Single and paired changes in a minibinder to a condensin subunit domain

The target was the condensin complex subunit 1 C-terminal domain-containing protein of Thermococcus paralvinellae.

Target sequence: MIFPFLLVFSRTDVVIDRDGIRKDLKGWNFQDVIKIASQYEKGFRVLVELLDDYDSTVRKNALYVIQDLIKENLIDGKRLKLALEKIIKLADDPDESVSLRAIETLNLILEKVELDPESYEMVTNALMKIVKSGKARFERIRS

Starting binder sequence: NRRRRERYYLNIFRNLLDQIIQLKRQISAIREAAPDPNDPEAKAKIREKYEEILALFDQAYAAYEELKKVMQ

Co-folded model of the target and the binder:
Amino acid sequence: MIFPFLLVFSRTDVVIDRDGIRKDLKGWNFQDVIKIASQYEKGFRVLVELLDDYDSTVRKNALYVIQDLIKENLIDGKRLKLALEKIIKLADDPDESVSLRAIETLNLILEKVELDPESYEMVTNALMKIVKSGKARFERIRS
Amino acid sequence: NRRRRERYYLNIFRNLLDQIIQLKRQISAIREAAPDPNDPEAKAKIREKYEEILALFDQAYAAYEELKKVMQ
């Protein structure tokens, strides 16, 4: 029989502070964000929402945290699926730092993450559309 | 076998995309380091990297077409 005192200690909840996460991303302070996003589904969902932030530094740094979660094997394909459509949208971001990091993130996902067939097709199709449109754009810039 | 060929062409495609990303970042670095936006040495280096990017897009497209054939 487990002592009630131990159950009380194990019931301490972590507060998910969206404004704190956003401030940390904007300030380039990632350790707490990585921890919260890896340990708590709600923490990761906040990170995914911040991919739509109006500040390009926040969008770019949210992508950085996602990349770090992937590199450290702290996230799987099921959870990443929540973010895929937003990451794909960011590959067309008007801020080039953001769009390059989004493309890099999709490429890293294909390298390191086991995706279900739907997600795999979504990512590969998105990258191919980027290749086709990029080729056409660079051909027009030539001069 | 088919799975091995799929991984082969996927890896070529991915590596070409990584090279394109790195070249675009190098262009940004050249612009940032240049004494002014019209520096002729910086502009020449940037144009050279644009041509490299165009060639890499062609290769990435070709690798993707091979990947599609293997997946059929």

All structures and effects described here were predicted by calculation, and none was measured experimentally.

1. The p.Phe57Tyr mutant scored above the starting binder and became the parent. Both rings, on the binder's second helix, lay against target Val131, Gly134, Lys135 and Phe138. Tyrosine kept this aromatic packing, but its hydroxyl found no evident new partner, so the contacts did not explain the gain.

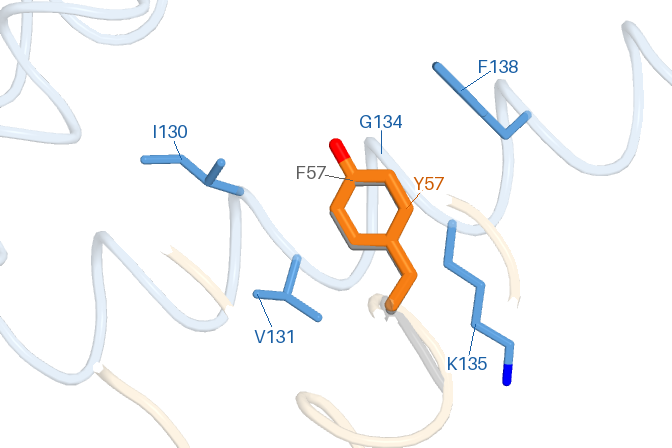
The p.Phe57Tyr change near target Val131, Gly134, Lys135 and Phe138, with the old side chain gray, the new one orange and target residues blue. The close-ups each come from a single predicted structure, whose polar contacts are dashed; only those that persist from model to model count as bonds in the text.

2. With p.Arg47Met, the modelled interaction was essentially unchanged, and the parent was retained. Neither side chain at this second-helix position made lasting contact with the target, which probably explained why the charge was dispensable.

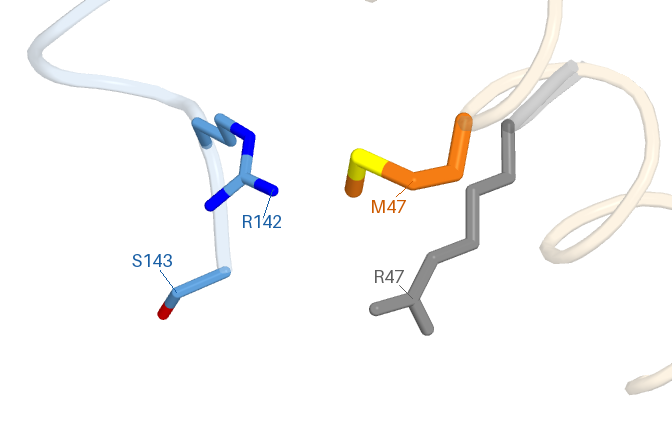
The p.Arg47Met change with target Arg142 and Ser143.

3. The p.Leu54Met mutant scored level with the parent and was not kept. Leucine touched target Phe138, Glu139 and Arg142, whereas methionine reached only Phe138 and Arg142. A flexible hydrophobic chain apparently served as well as a branched one.

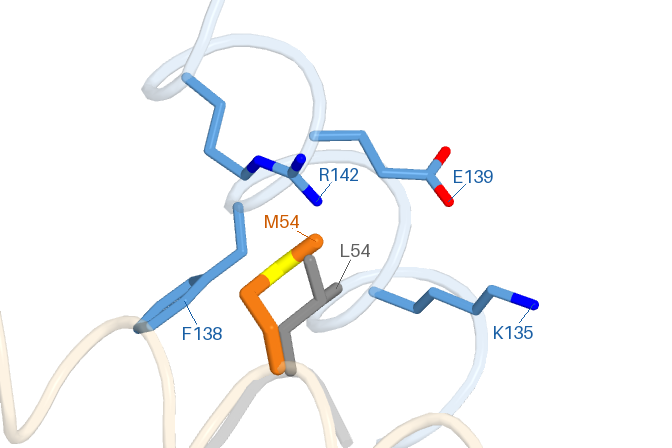
The p.Leu54Met change among target Lys135, Phe138, Glu139 and Arg142.

4. The calculation favored p.Ile53Leu with p.Tyr61Glu, and both were carried forward. Binder residue 53 stayed against target Phe138. Tyr61 had rested on target Met128 and Lys132, while glutamate kept Met128 and formed a salt bridge with Lys135. Binder Leu17 lost target Val131, and binder Leu54 and Asp58 were no longer near target Glu139, removing a contact and a like-charge pairing, respectively. The altered electrostatics may have helped, but neither change was tested alone.

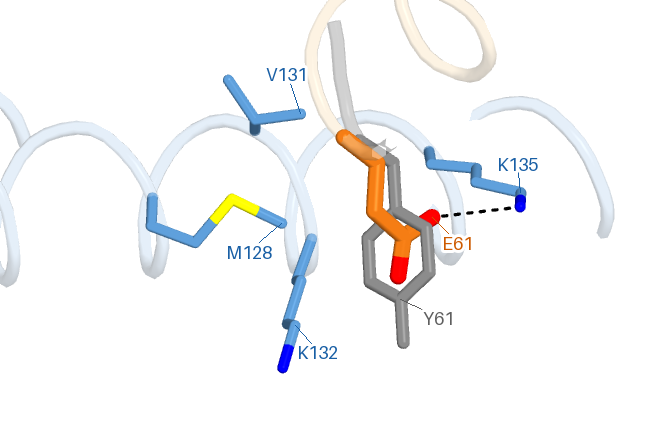
The p.Tyr61Glu change beside target Met128, Val131, Lys132 and Lys135.

5. Combining p.Tyr57Phe with p.Met71Lys made no appreciable difference, so the parent stood. The restored phenylalanine had the same target neighbors as tyrosine. Near the binder's C terminus, Lys71 retained methionine's contact with target Tyr120 and added a salt bridge to Glu121. Given mutant 1, a gain there may have offset the loss of the hydroxyl.

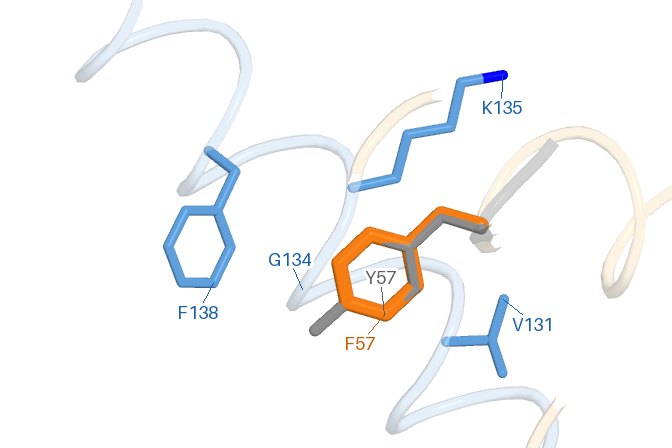
The p.Tyr57Phe change against target Val131, Gly134, Lys135 and Phe138.

6. The modelled interaction became weaker with p.Arg25Tyr and p.Glu61Met, which were discarded. Arg25, on the binder's first helix, had formed a salt bridge with target Glu104, despite lying near the positive Arg101. Tyrosine instead hydrogen-bonded to Glu104 and touched Leu100. Binder Met61 met target Met128 and Val131 but gave up the Lys135 salt bridge, and binder Phe13 lost Val131. Nonpolar contacts apparently failed to compensate, although the cost could not be divided between the changes.

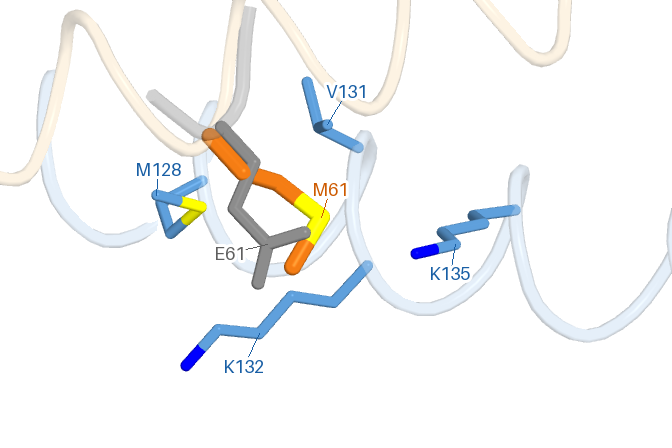
The p.Glu61Met change near target Met128, Val131, Lys132 and Lys135.

7. A mutant carrying p.Leu10Tyr and p.Leu54His scored far below the parent and was dropped. On the first helix, Tyr10 added target Leu110 to leucine's contact with Tyr120. His54 kept target Phe138 and hydrogen-bonded to Glu139, but lost Arg142. Hydrogen bonds from binder Glu6 to target Tyr120 and from binder Arg14 to the target Asn107 backbone also disappeared. Either the bulkier residue 10 or the more polar residue 54 could have disturbed the fit.

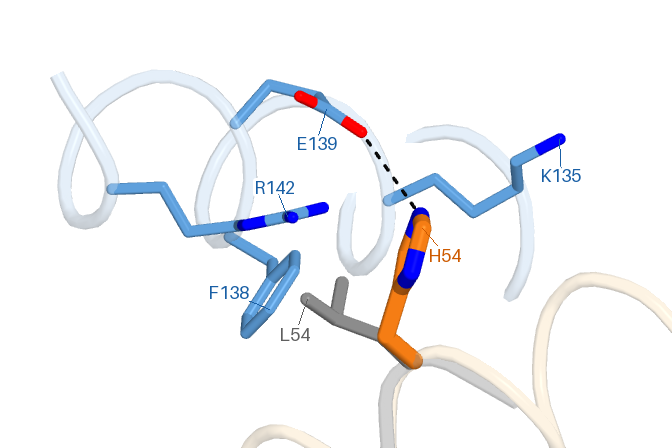
The p.Leu54His change with target Lys135, Phe138, Glu139 and Arg142.

8. Together, p.Arg14Tyr and p.Glu51Arg were strongly disfavored, and the parent was kept. Binder Arg14 had lain along target Asn107, Leu110 and Glu111, bonding to the Asn107 backbone and forming a salt bridge with Glu111. Tyrosine retained only a hydrogen bond from its own backbone to Asn107 and contact with Glu111. Reversing the charge at binder position 51 removed the salt bridge to target Arg142 and left an arginine grazing Phe138. Losing charge pairing on both helices plausibly accounted for the drop.

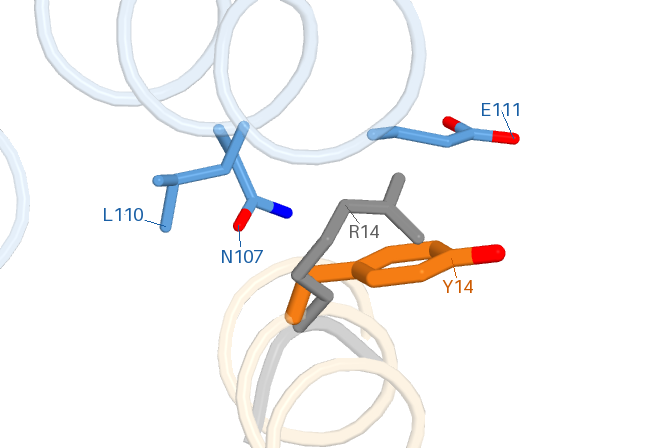
The p.Arg14Tyr change beside target Asn107, Leu110 and Glu111.

9. The pair p.Glu61Met and p.Leu67Ile scored on a par with the parent and was not adopted. Met61 again lacked the salt bridge, but here spread across target Met128, Val131, Lys132 and Lys135. Binder residue 67 only brushed target Tyr120 in either form. Broader packing seemed able to replace the charge pair, which cast suspicion on p.Arg25Tyr in mutant 6.

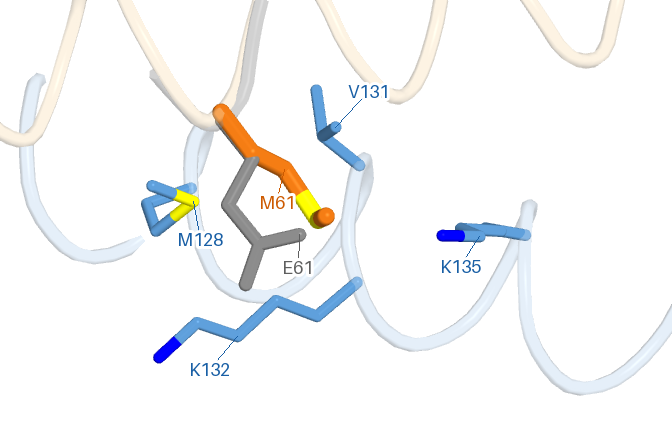
The p.Glu61Met change among target Met128, Val131, Lys132 and Lys135.

10. With p.Phe13His and p.Leu54Val, the modelled interaction became much weaker, and both were rejected. Binder Phe13 had covered target Leu127 and Val131, but the smaller, polar histidine reached only Leu127. The shorter Val54 kept target Phe138 and lost Arg142. Binder Glu51 also lost its salt bridge to Arg142, and binder Arg14 its bond to the target Asn107 backbone. Reduced hydrophobic coverage at either site was a likely cause.

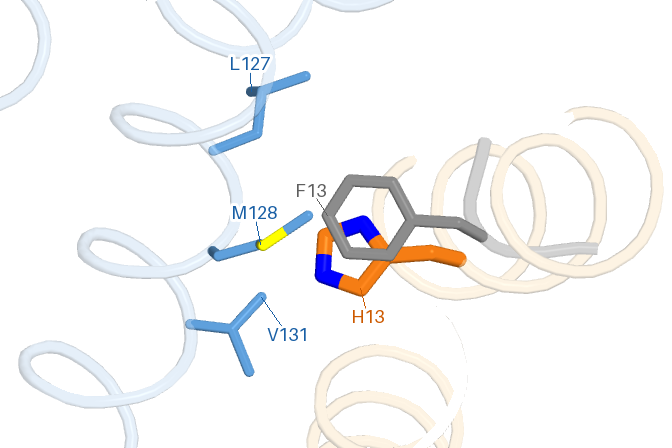
The p.Phe13His change near target Leu127, Met128 and Val131.

11. The mutant with p.Lys24Arg and p.Tyr64Leu scored above the parent and replaced it. On the first helix, Lys24 had touched only target Leu100. Arginine also reached Phe138 and formed a salt bridge with Glu96, though it approached the like-charged Arg137. On the second helix, Leu64 kept target Met128 and exchanged tyrosine's Thr124 contact and Asn125 hydrogen bond for contact with Leu127. Nearby packing shifted, with binder Leu17 moving from target Leu127 to Ile103, and binder Glu61 from Met128 to Lys132. Arginine's longer reach, leucine's fit to a nonpolar patch, or both may have contributed.

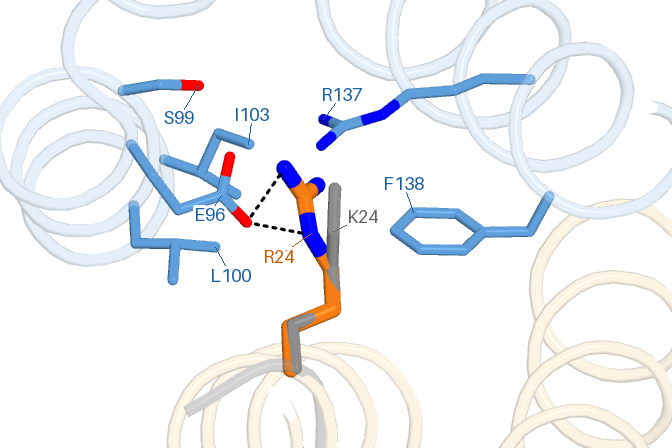
The p.Lys24Arg change with target Glu96, Leu100, Arg137 and Phe138.

12. On its own, p.Phe13Tyr was disfavored by the calculation and was not kept. The ring still touched target Leu127 and Val131, but binder Leu10 lost target Leu110, binder Leu64 shifted from Leu127 to Val131, and binder Arg14 lost its bond to the target Asn107 backbone. A hydroxyl seemed poorly accommodated in this nonpolar site, consistent with the result for histidine.

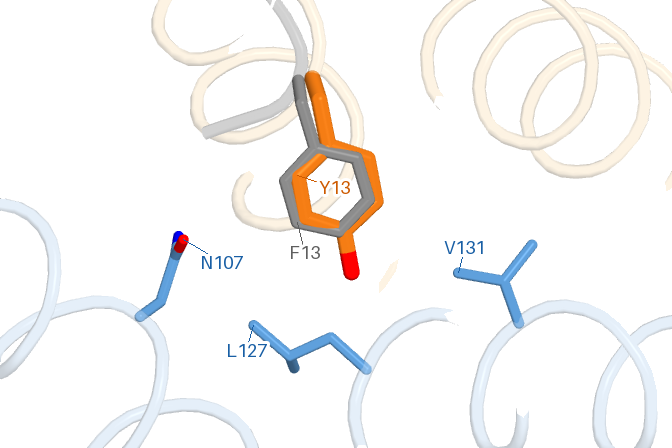
The p.Phe13Tyr change beside target Asn107, Leu127 and Val131.

13. Introducing p.Asp18Asn and p.Lys68Leu left the modelled interaction much as it was, and the parent remained. Binder Asn18 preserved aspartate's hydrogen bond to target Asn107. Binder Leu68 lost lysine's hydrogen bonds to target Thr124 and Asn125, only skimming these residues and Met128. Neither the charge at position 18 nor those bonds appeared essential.

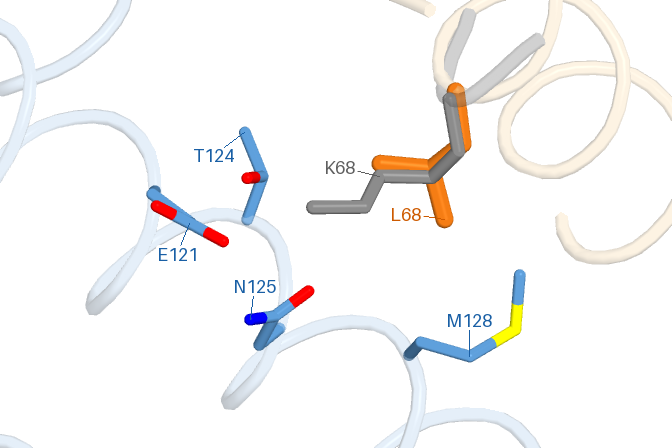
The p.Lys68Leu change near target Glu121, Thr124, Asn125 and Met128.

14. The calculation showed no preference between the parent and p.Asp18Gln with p.Glu61Tyr, so neither change was kept. Gln18 lost the hydrogen bond to target Asn107 and lay loosely beside it and Glu104. Tyr61 traded glutamate's Lys132 contact and Lys135 salt bridge for packing against target Met128 and Val131. As in mutant 9, nonpolar contact apparently substituted for charge at position 61.

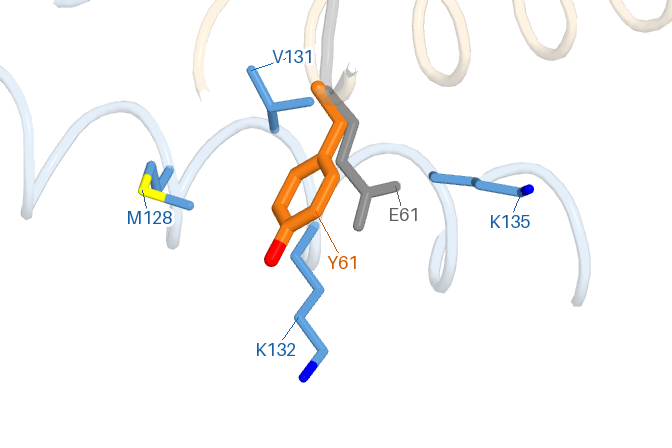
The p.Glu61Tyr change against target Met128, Val131, Lys132 and Lys135.

15. The combination of p.Ala60Leu and p.Leu67Val scored far below the parent and was discarded. Leu60, like alanine, touched only target Val131, and residue 67 remained marginal to the interface. Binder Leu10 lost target Leu110, binder Glu61 lost target Lys132, and binder Arg14 lost its bond to the target Asn107 backbone. The larger residue 60 may have crowded the interface, although valine's low helix propensity could also have mattered.

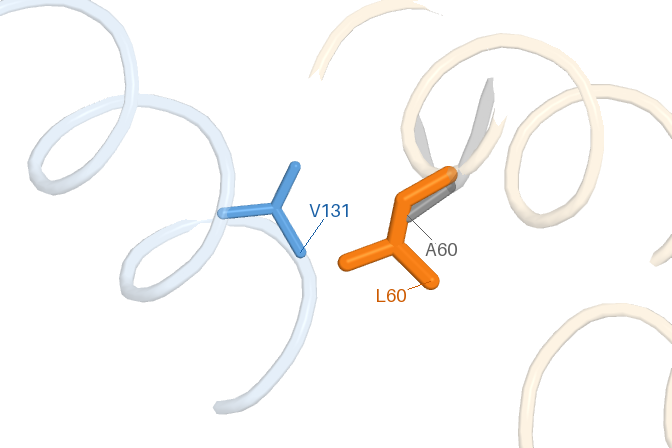
The p.Ala60Leu change next to target Val131.

16. The p.Leu54Phe change was neutral in the calculation and was not carried forward. The ring kept target Phe138, Glu139 and Arg142 and added Lys135, while binder Arg24 lost Phe138. The site evidently had room for a larger hydrophobic residue but did not reward it.

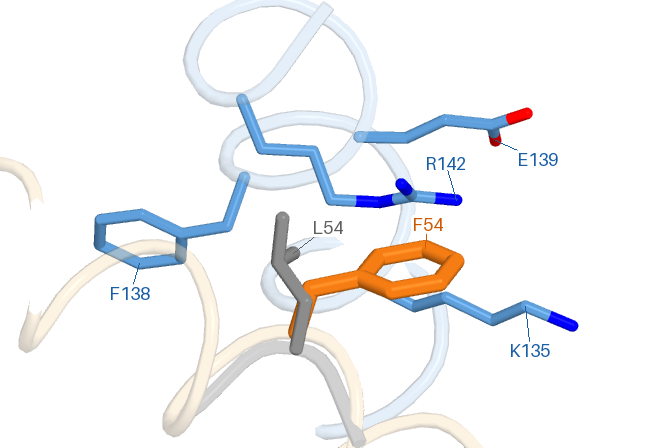
The p.Leu54Phe change among target Lys135, Phe138, Glu139 and Arg142.

17. Alone, p.Asp18Gln scored level with the parent, which was retained. Glutamine again made only glancing contact with target Glu104 and Asn107. The hydrogen bonds from binder residue 18 to Asn107 and from binder Arg14 to its backbone were both lost, suggesting that neither was critical.

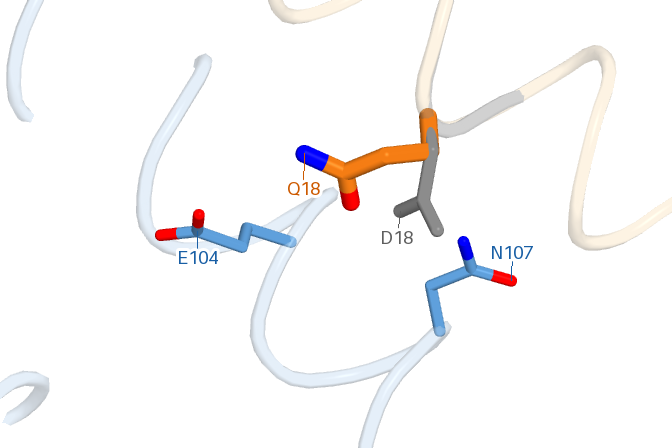
The p.Asp18Gln change beside target Glu104 and Asn107.

The best design was mutant 11, carrying p.Lys24Arg, p.Ile53Leu, p.Phe57Tyr, p.Tyr61Glu and p.Tyr64Leu. It scored far above the starting binder, and its interface was predicted with confidence.

Final binder sequence: NRRRRERYYLNIFRNLLDQIIQLRRQISAIREAAPDPNDPEAKAKIREKYEELLALYDQAEAALEELKKVMQ

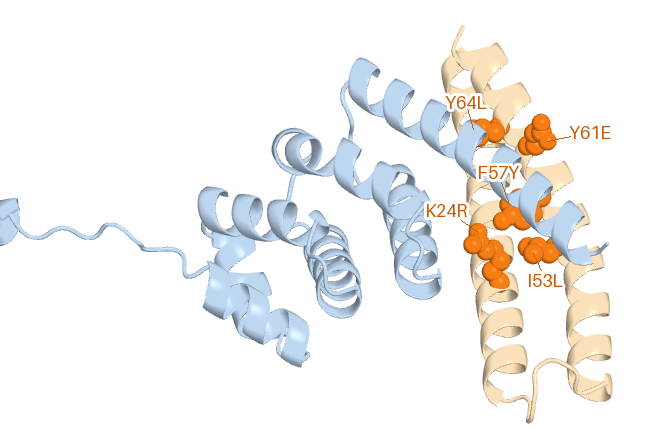
The final complex, with the target pale blue, the binder pale orange and side chains that differ from the start as orange spheres.

Overall, the predictions favored close hydrophobic packing along the target's helices, bordered by complementary charges. Target Leu127, Met128 and Val131 were suited by binder Phe13, a small Ala60 and Leu64, while binder Leu10, Leu17 and Ile21 covered the stretch from target Ile103 to Leu110. Target Phe138 was surrounded by binder Tyr50, Leu53, Tyr57 and residue 54, where leucine, methionine and phenylalanine, all reaching target Arg142, served equally. Binder arginines 14, 24 and 25 paired with target Glu111, Glu96 and Glu104, and binder Glu51 and Asp58 with target Arg142 and Lys135. Position 61 accepted glutamate or a large packing residue, and positions 18, 47 and 68 appeared tolerant.

The predictions argued most directly against a polar group at binder position 13. With less certainty, because the changes came in pairs, they also disfavored added bulk at 10 or 60, histidine or valine at 54, and removal of the salt bridges at 14, 25 or 51.